# Nanobody substitutions against a C40 family peptidase

The target is a C40 family peptidase from Levilactobacillus.

Target sequence: MGGITPAGVDCSGLVYALHRALGYAIPRDAQDQFANGYPIAPEELVAGDLVFFAQDHGTGTIHHVGLYAGNGQMIHAPKPGKKVQLAPLTTTELAPEYAGARRFWQ

Starting nanobody, numbered sequentially along the chain: QVQLVESGGGLVQAGGSLRLSCAASGRTFGISRMGWFRQAQGKEREFVATIWLKVGLTYYTNSVKGRFTISRDDATNTVYLQMNSLKPEDTAIYYCAAQRRSSIDKEMYEGDVDYWGQGTQVTVSS

Co-folded model of the target and the binder:
């Protein structure tokens, strides 16, 4: 988990910063975000929800989180040092690793 | 009422590939997810893979992860199961399943399935 910069945010830092900008407190680390958020079924996803991906095809250690943006897409920082992107939830590298979805705002 | 029709089963040698199709027809509005189960002779039917239709997310049972890919074509209400690197242990009748109820569970459970296909046989020879 790296720092937060315009070009170098990590995945959990991005969603943390976005929630903070809207006045919502959430944990900084992805694993804590996954552990403490309200569970959301994929068919109930709305923009602003968090989607998590984990090792062992979705059952192991959380290694990625993105912010659902609607229409099957998420906003995420794909790797430390990479720019923030809008990408399909179904990207080849992440698709088999879906771990769950969470909501902190209500 | 929803009808599910599977196709694409058959006999294949170990290491080979098959692509199963499941065409859904009827009142398909409101189906939240579709998936595949399989039943080997003498065993209980088990979950294989699922796709959440609204968002396209997928989930797989451990024994098929990395080898099987579930996908969909919304224009035709068809779900596919691409099965690569097939093993004799994959031999089973494969059933398409559809579920209306939303759930946080990653696997589908038989008790939540509303519609089943008739099944298609997949046989993997050594």
């Amino acid at each position: 988990m790296g720092g937060i910069t315009p070009a170098g945010v990590d995945c959990s830092g991005l969603v943390y910063a976005l929630h903070r900008a809207l006045g919502y407190a959430i944990p900084r680390d992805a694993q804590d975000q996954f552990a403490n958020g309200y569970p959301i079924a994929p068919e109930e996803l709305v923009a602003g929800d968090l989607v998590f991906f984990a090792q062992d095809h979705g059952t192991g250690t959380i290694h990625h989180v993105g912010l659902y943006a609607g229409n099957g897409q998420m906003i995420h920082a794909p790797k430390p040092g990479k720019k923030v992107q809008l990408a399909p939830l179904t990207t080849t590298e992440l698709a088999p690793e879906y771990a769950g979805a969470r909501r902190f705002w209500q | 009422q929803v009808q599910l029709v599977e196709s694409g089963g058959g006999l294949v040698q170990a290491g080979g590939s098959l692509r199963l199709s499941c065409a859904a027809s009827g009142r398909t509005f409101g189906i939240s997810r579709m998936g595949w189960f399989r039943q080997a002779q003498g065993k209980e039917r088990e979950f294989v893979a699922t796709i959440w239709l609204k968002v396209g997310l997928t989930y797989y049972t451990n024994s098929v992860k990395g080898r099987f890919t579930i996908s969909r074509d919304d224009a035709t209400n068809t779900v596919y199961l691409q099965m690569n690197s097939l093993k004799p242990e994959d031999t089973a009748i494969y059933y398409c399943a559809a579920q209306r109820r939303s759930s946080i569970d990653k696997e589908m459970y038989e008790g939540d399935v509303d519609y089943w296909g008739q099944g298609t046989q997949v046989t993997v020879s050594s």

All structures and binding outcomes here are computed predictions that experiments would have to confirm.

## 1. Positions 55 and 102

Changing the binder from V to I at position 55 and S to H at position 102 is predicted to be tolerated, with no clear gain. In CDR2, I55 keeps the valine's contacts with target P42 and L45 and extends to Y68 and L89. In CDR3, S102 rests against target E44, whereas H102 also hydrogen-bonds to it and touches E43. Binder S32 gains a hydrogen bond to target E43, but binder W52 and L57 lose target Y98 and L89 respectively, which may offset the gains. The starting design is kept.

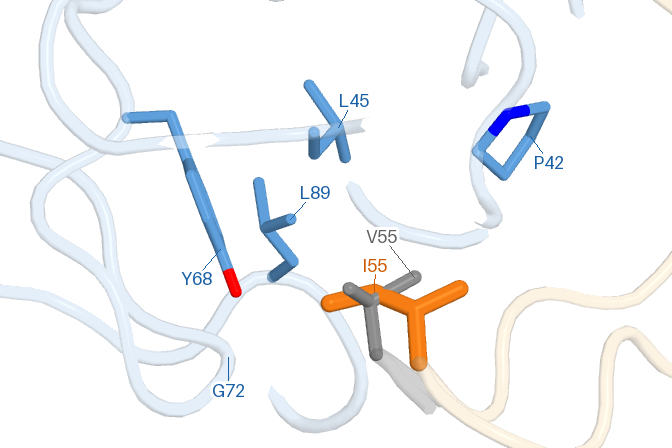
V to I at position 55, with the old side chain gray, the new one orange and target P42, L45, Y68 and L89 blue. Only one of the repeated predictions is pictured each time, with dashes for its possible hydrogen bonds; a bond that most other predictions lack is treated as absent in the text.

## 2. Positions 32, 59 and 103

The mutant with S to D at position 32, Y to D at position 59 and S to L at position 103 is predicted to bind far more weakly than the start. Originally, S32 in CDR1 lies against target E43, while binder Y59 and S103 only graze the surface. The mutant cannot be placed reliably, so repulsion between its D32 and target E43 is only a possible cause.

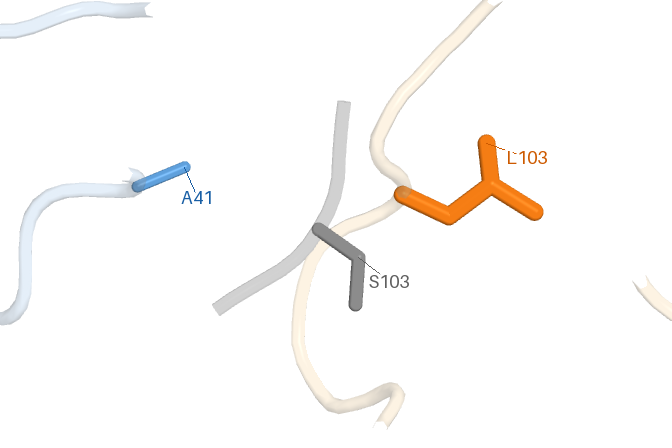
S to L at position 103 near target A41, overlaid on the earlier design's pose.

## 3. Positions 103, 104 and 106

Together, S to Y at position 103, I to L at position 104 and K to V at position 106 are predicted to be severely damaging. In the starting CDR3, I104 covers target P39, I40 and A41, and binder K106 hydrogen-bonds to the target backbone at G58 and A99. A valine side chain cannot make those bonds, but without a dependable model of the complex no single substitution can be blamed.

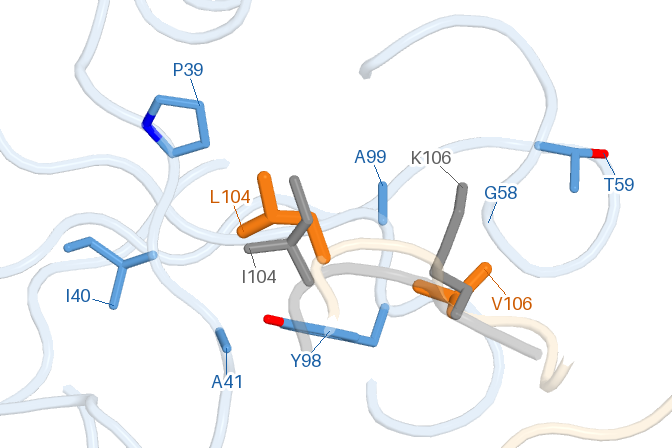
I to L at position 104 and K to V at position 106, with target P39, I40, A41, G58 and A99.

## 4. Positions 54 and 106

With K to N at position 54 and K to W at position 106, the nanobody is predicted to bind much more weakly. Binder K54 originally lies along target E43 and hydrogen-bonds to it and to the backbone of L45. The new arrangement is uncertain. Asparagine may be too short to replace K54, and removing two positive charges may weaken attraction to this acidic site.

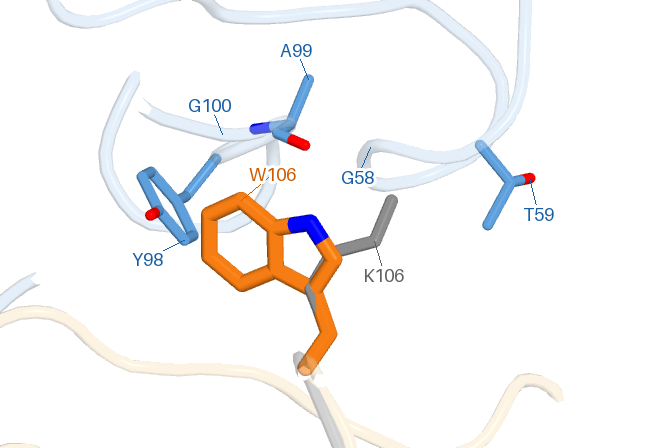
K to W at position 106, superimposed on the earlier pose near target G58, T59, Y98 and A99.

## 5. Positions 54, 57 and 104

Combining K to L at position 54, L to I at position 57 and I to T at position 104 is predicted to be highly damaging. Binder L57 initially sits among target P42, L89 and Y98, and no trustworthy placement emerges for the mutant. Its L54 lacks a side-chain hydrogen-bond donor and its I57 branches closer to the backbone, either of which could unsettle CDR2.

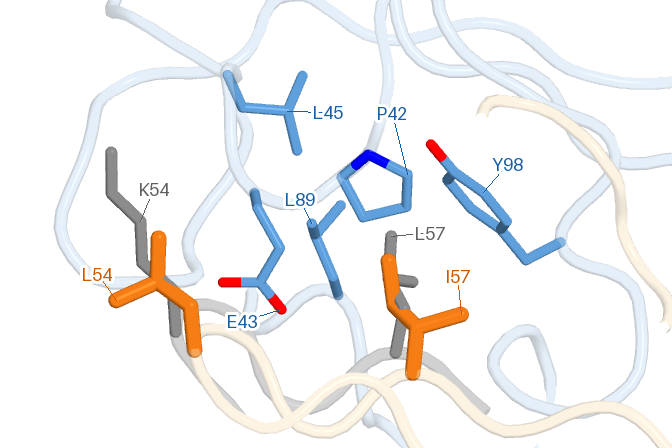
L to I at position 57 and K to L at position 54, with target P42, E43, L45, L89 and Y98.

## 6. Positions 32, 52 and 54

A mutant carrying S to E at position 32, W to D at position 52 and K to E at position 54 is predicted to bind far more weakly. All three original residues touch target E43, and binder W52 also covers target P42 and Y98. The new contacts are unresolved, but surrounding a glutamate with acidic groups plausibly causes repulsion, compounded by losing the aromatic ring.

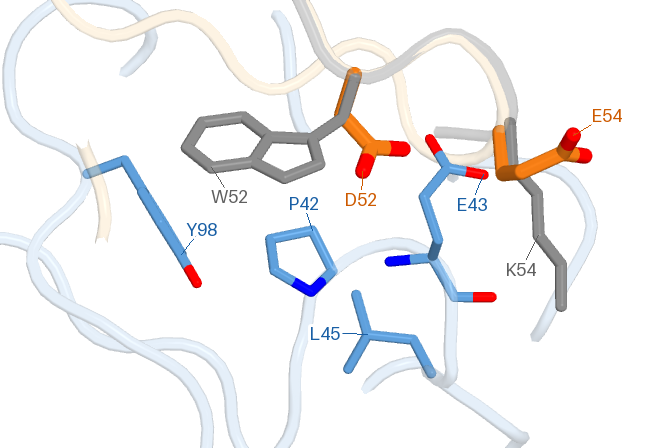
W to D at position 52 and K to E at position 54, placed on the earlier pose beside target P42, E43, L45 and Y98.

## 7. Positions 55 and 106

The pairing of V to G at position 55 with K to Y at position 106 is predicted to be very damaging. Glycine removes the side chain that meets target P42 and L45 and may loosen CDR2, while tyrosine may fit poorly where lysine reaches target G58 and A99. The modelled complex is too uncertain to distinguish these explanations.

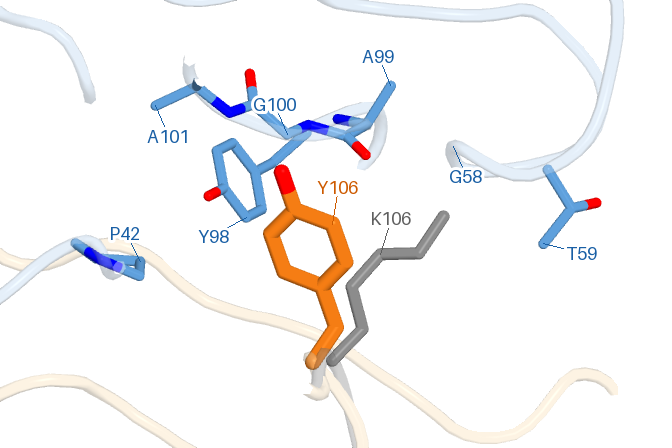
K to Y at position 106, overlaid on the earlier pose near target P42, G58, Y98 and A99.

## 8. Positions 54, 57 and 103

After K to R at position 54, L to P at position 57 and S to G at position 103, the nanobody is predicted to bind much more weakly. Arginine preserves the positive charge beside target E43, yet no reliable binding geometry results. Proline could distort CDR2 where leucine meets target P42, L89 and Y98, and glycine could make CDR3 too flexible.

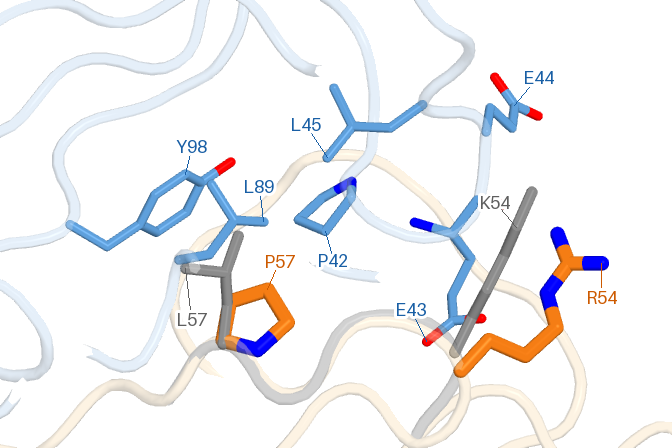
L to P at position 57 and K to R at position 54, set on the earlier pose with target P42, E43, L45, L89 and Y98.

## 9. Positions 59 and 106

Introducing Y to F at position 59 and K to L at position 106 is predicted to be advantageous relative to the start. Binder Y59 only brushes target H57, T59 and Y98, whereas F59 settles against T59. Binder L106 gives up the lysine's hydrogen bonds but keeps target A99 and adds Y98. Nonpolar packing appears to compensate for those bonds, though the two substitutions share the credit. This mutant becomes the best design so far.

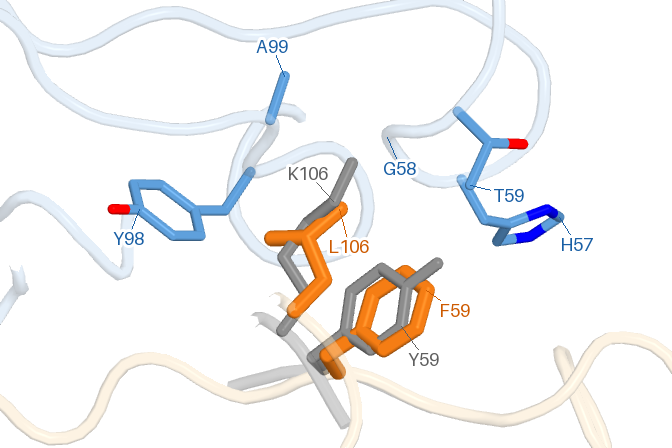
K to L at position 106 and Y to F at position 59, with target H57, G58, T59, Y98 and A99.

## 10. Positions 57, 102 and 104

The substitutions L to M at position 57, S to H at position 102 and I to T at position 104 are predicted to be tolerated, roughly matching the best design so far. Binder M57 keeps target L89 and Y98 but loses P42. Binder H102 hydrogen-bonds to target E44, as serine already does in this background, and binder T104 covers the same stretch as isoleucine. The largely conserved contacts fit the neutral outcome, and the mutant is not carried forward.

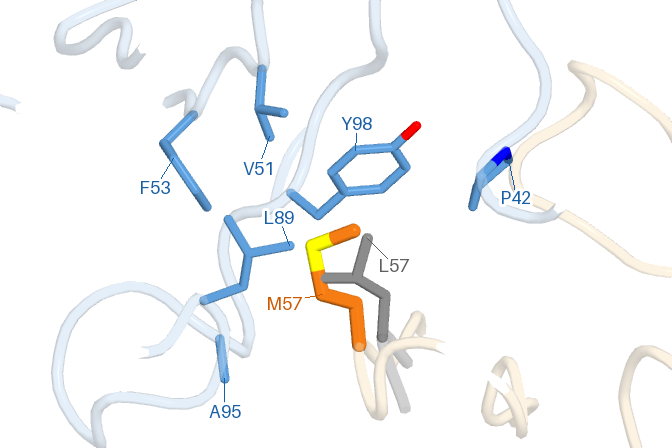
L to M at position 57, with target P42, L89, A95 and Y98.

## 11. Positions 52 and 99

With W to F at position 52 and Q to R at position 99, the nanobody is predicted to bind more tightly. The smaller ring still meets target P42 and Y98, and neither residue at binder position 99 makes lasting target contact. Elsewhere, binder R33 gains a salt bridge to target E43, and binder K54 shifts a hydrogen bond from the backbone of target E43 to that of L45. Binder V55 and I104 lose some packing. The benefit may therefore be indirect, through loop rearrangement. Both substitutions are kept.

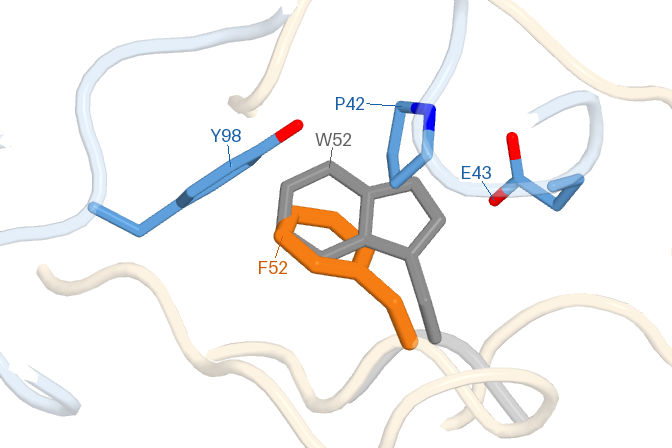
W to F at position 52, with target P42, E43 and Y98.

## 12. Positions 52, 59 and 104

Changing F to D at position 52, F to Y at position 59 and I to T at position 104 is predicted to be severely damaging. Binder D52 loses target Y98 and lies against E43, a likely charge conflict. Binder Y59 only skims target T59, and framework K65 loses its hydrogen bonds to target D56 and T59. Binder T104 keeps target P39 and A41 and adds I40, making it a less likely cause.

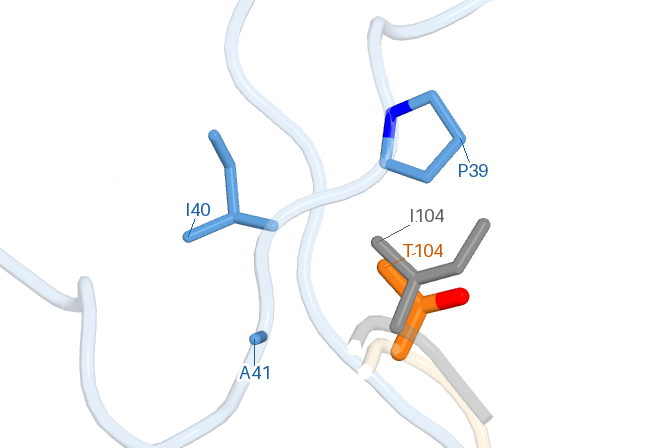
I to T at position 104, with target P39, I40 and A41.

## 13. Positions 54, 102 and 103

The mutant with K to P at position 54, S to L at position 102 and S to I at position 103 is predicted to bind far more weakly. In the best design so far, these positions hydrogen-bond to target L45, E44 and E43 respectively. The mutant has no convincing placement, but its nonpolar side chains probably suit the glutamates poorly, and proline may reshape CDR2.

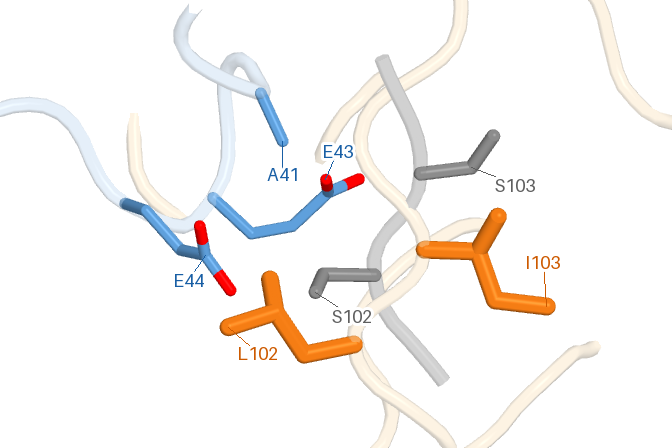
S to L at position 102 and S to I at position 103, superimposed on the earlier pose near target A41, E43 and E44.

## 14. Positions 59 and 103

Jointly, F to L at position 59 and S to N at position 103 are predicted to be highly damaging. Binder L59 loses the ring's contact with target T59, and binder N103 loses the serine's backbone hydrogen bond to target E43. Binder F52 also leaves target Y98, and framework K65 again loses its bonds to target D56 and T59, suggesting that F59 helps seat this edge of the nanobody.

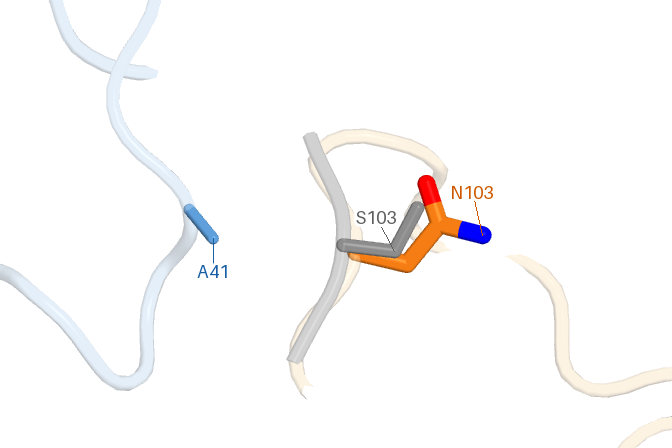
S to N at position 103, with target A41.

## 15. Positions 57 and 58

Following L to I at position 57 and T to W at position 58, the nanobody is predicted to bind more weakly. Binder I57 retains target L89 and Y98 but loses A95. Binder W58 rests on target T90 and A95, in a region that threonine hardly reaches. This added contact apparently fails to offset the losses, which include binder F52 parting from target Y98.

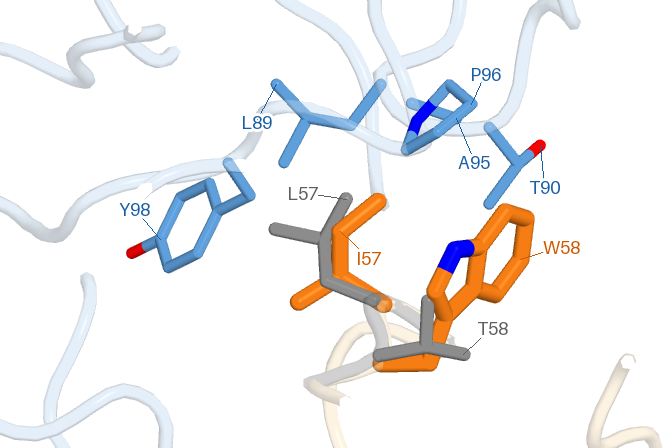
L to I at position 57 and T to W at position 58, with target L89, T90, A95 and Y98.

## 16. Positions 32, 102 and 106

The combination of S to H at position 32, S to Y at position 102 and L to Y at position 106 is predicted to be very damaging. Beforehand, both serines adjoin target E43, and binder L106 fits against target P42, Y98 and A99. Three larger side chains may crowd the interface, although their contacts cannot be modelled with confidence.

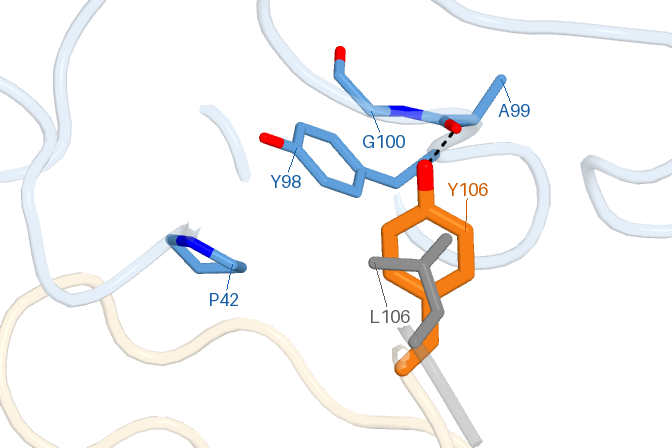
L to Y at position 106, overlaid on the earlier pose with target P42, Y98, A99 and G100.

## 17. Positions 55, 57 and 104

A mutant with V to I at position 55, L to M at position 57 and I to T at position 104 is predicted to bind more tightly than the best design so far. Binder I55 exchanges the valine's contact with target Y68 for P42, L45 and Y98. Binder M57 adds target T90 to L89, A95 and Y98, while binder T104 adds target I40 to P39 and A41. Broader packing plausibly explains the joint gain, and all three substitutions are kept.

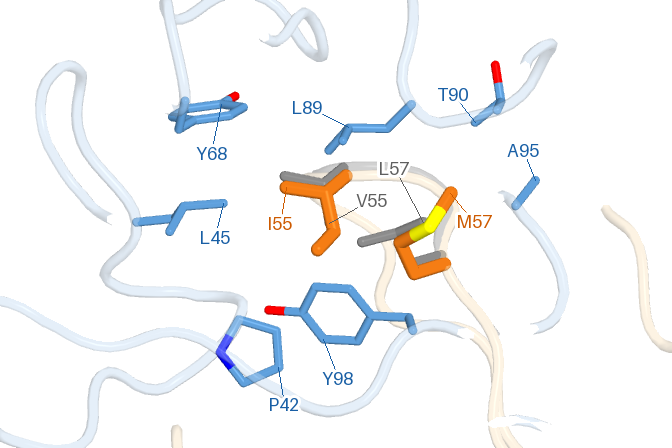
V to I at position 55 and L to M at position 57, with target P42, L45, Y68, L89, T90, A95 and Y98.

## Final design and target preferences

Mutant 17 is the best design overall, with a confidently modelled interface, and is predicted to bind far more tightly than the start. It carries the new residues F52, I55, M57, F59, R99, T104 and L106.

Final sequence: QVQLVESGGGLVQAGGSLRLSCAASGRTFGISRMGWFRQAQGKEREFVATIFLKIGMTFYTNSVKGRFTISRDDATNTVYLQMNSLKPEDTAIYYCAARRRSSTDLEMYEGDVDYWGQGTQVTVSS

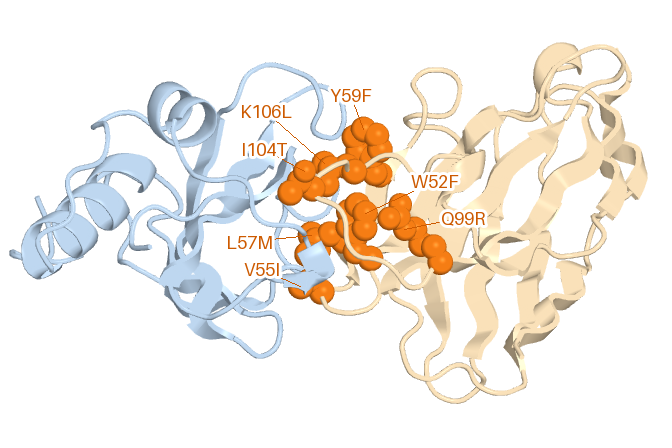
The final complex, with the target pale blue, the binder pale orange and side chains that differ from the start as orange spheres.

Because every mutant combines substitutions, preferences at single positions are inferences. The predictions favor nonpolar side chains around target P42, L45, L89 and Y98: an aromatic ring at binder position 52, isoleucine at 55, methionine or leucine at 57 and leucine at 106. At the edges, they favor binder F59 against target T59, framework K65 near target D56, and threonine or isoleucine at binder position 104 over target P39 to A41.

Around target E43 and E44, the predictions favor positive or small polar binder residues: R33, K54 and serines at 32, 102 and 103, with histidine tolerated at 102. They disfavor mutants that replace binder K54 or S103, put acidic residues at 32, 52 or 54, place a large aromatic at 106, or introduce glycine or proline at the CDR2 contacts tested.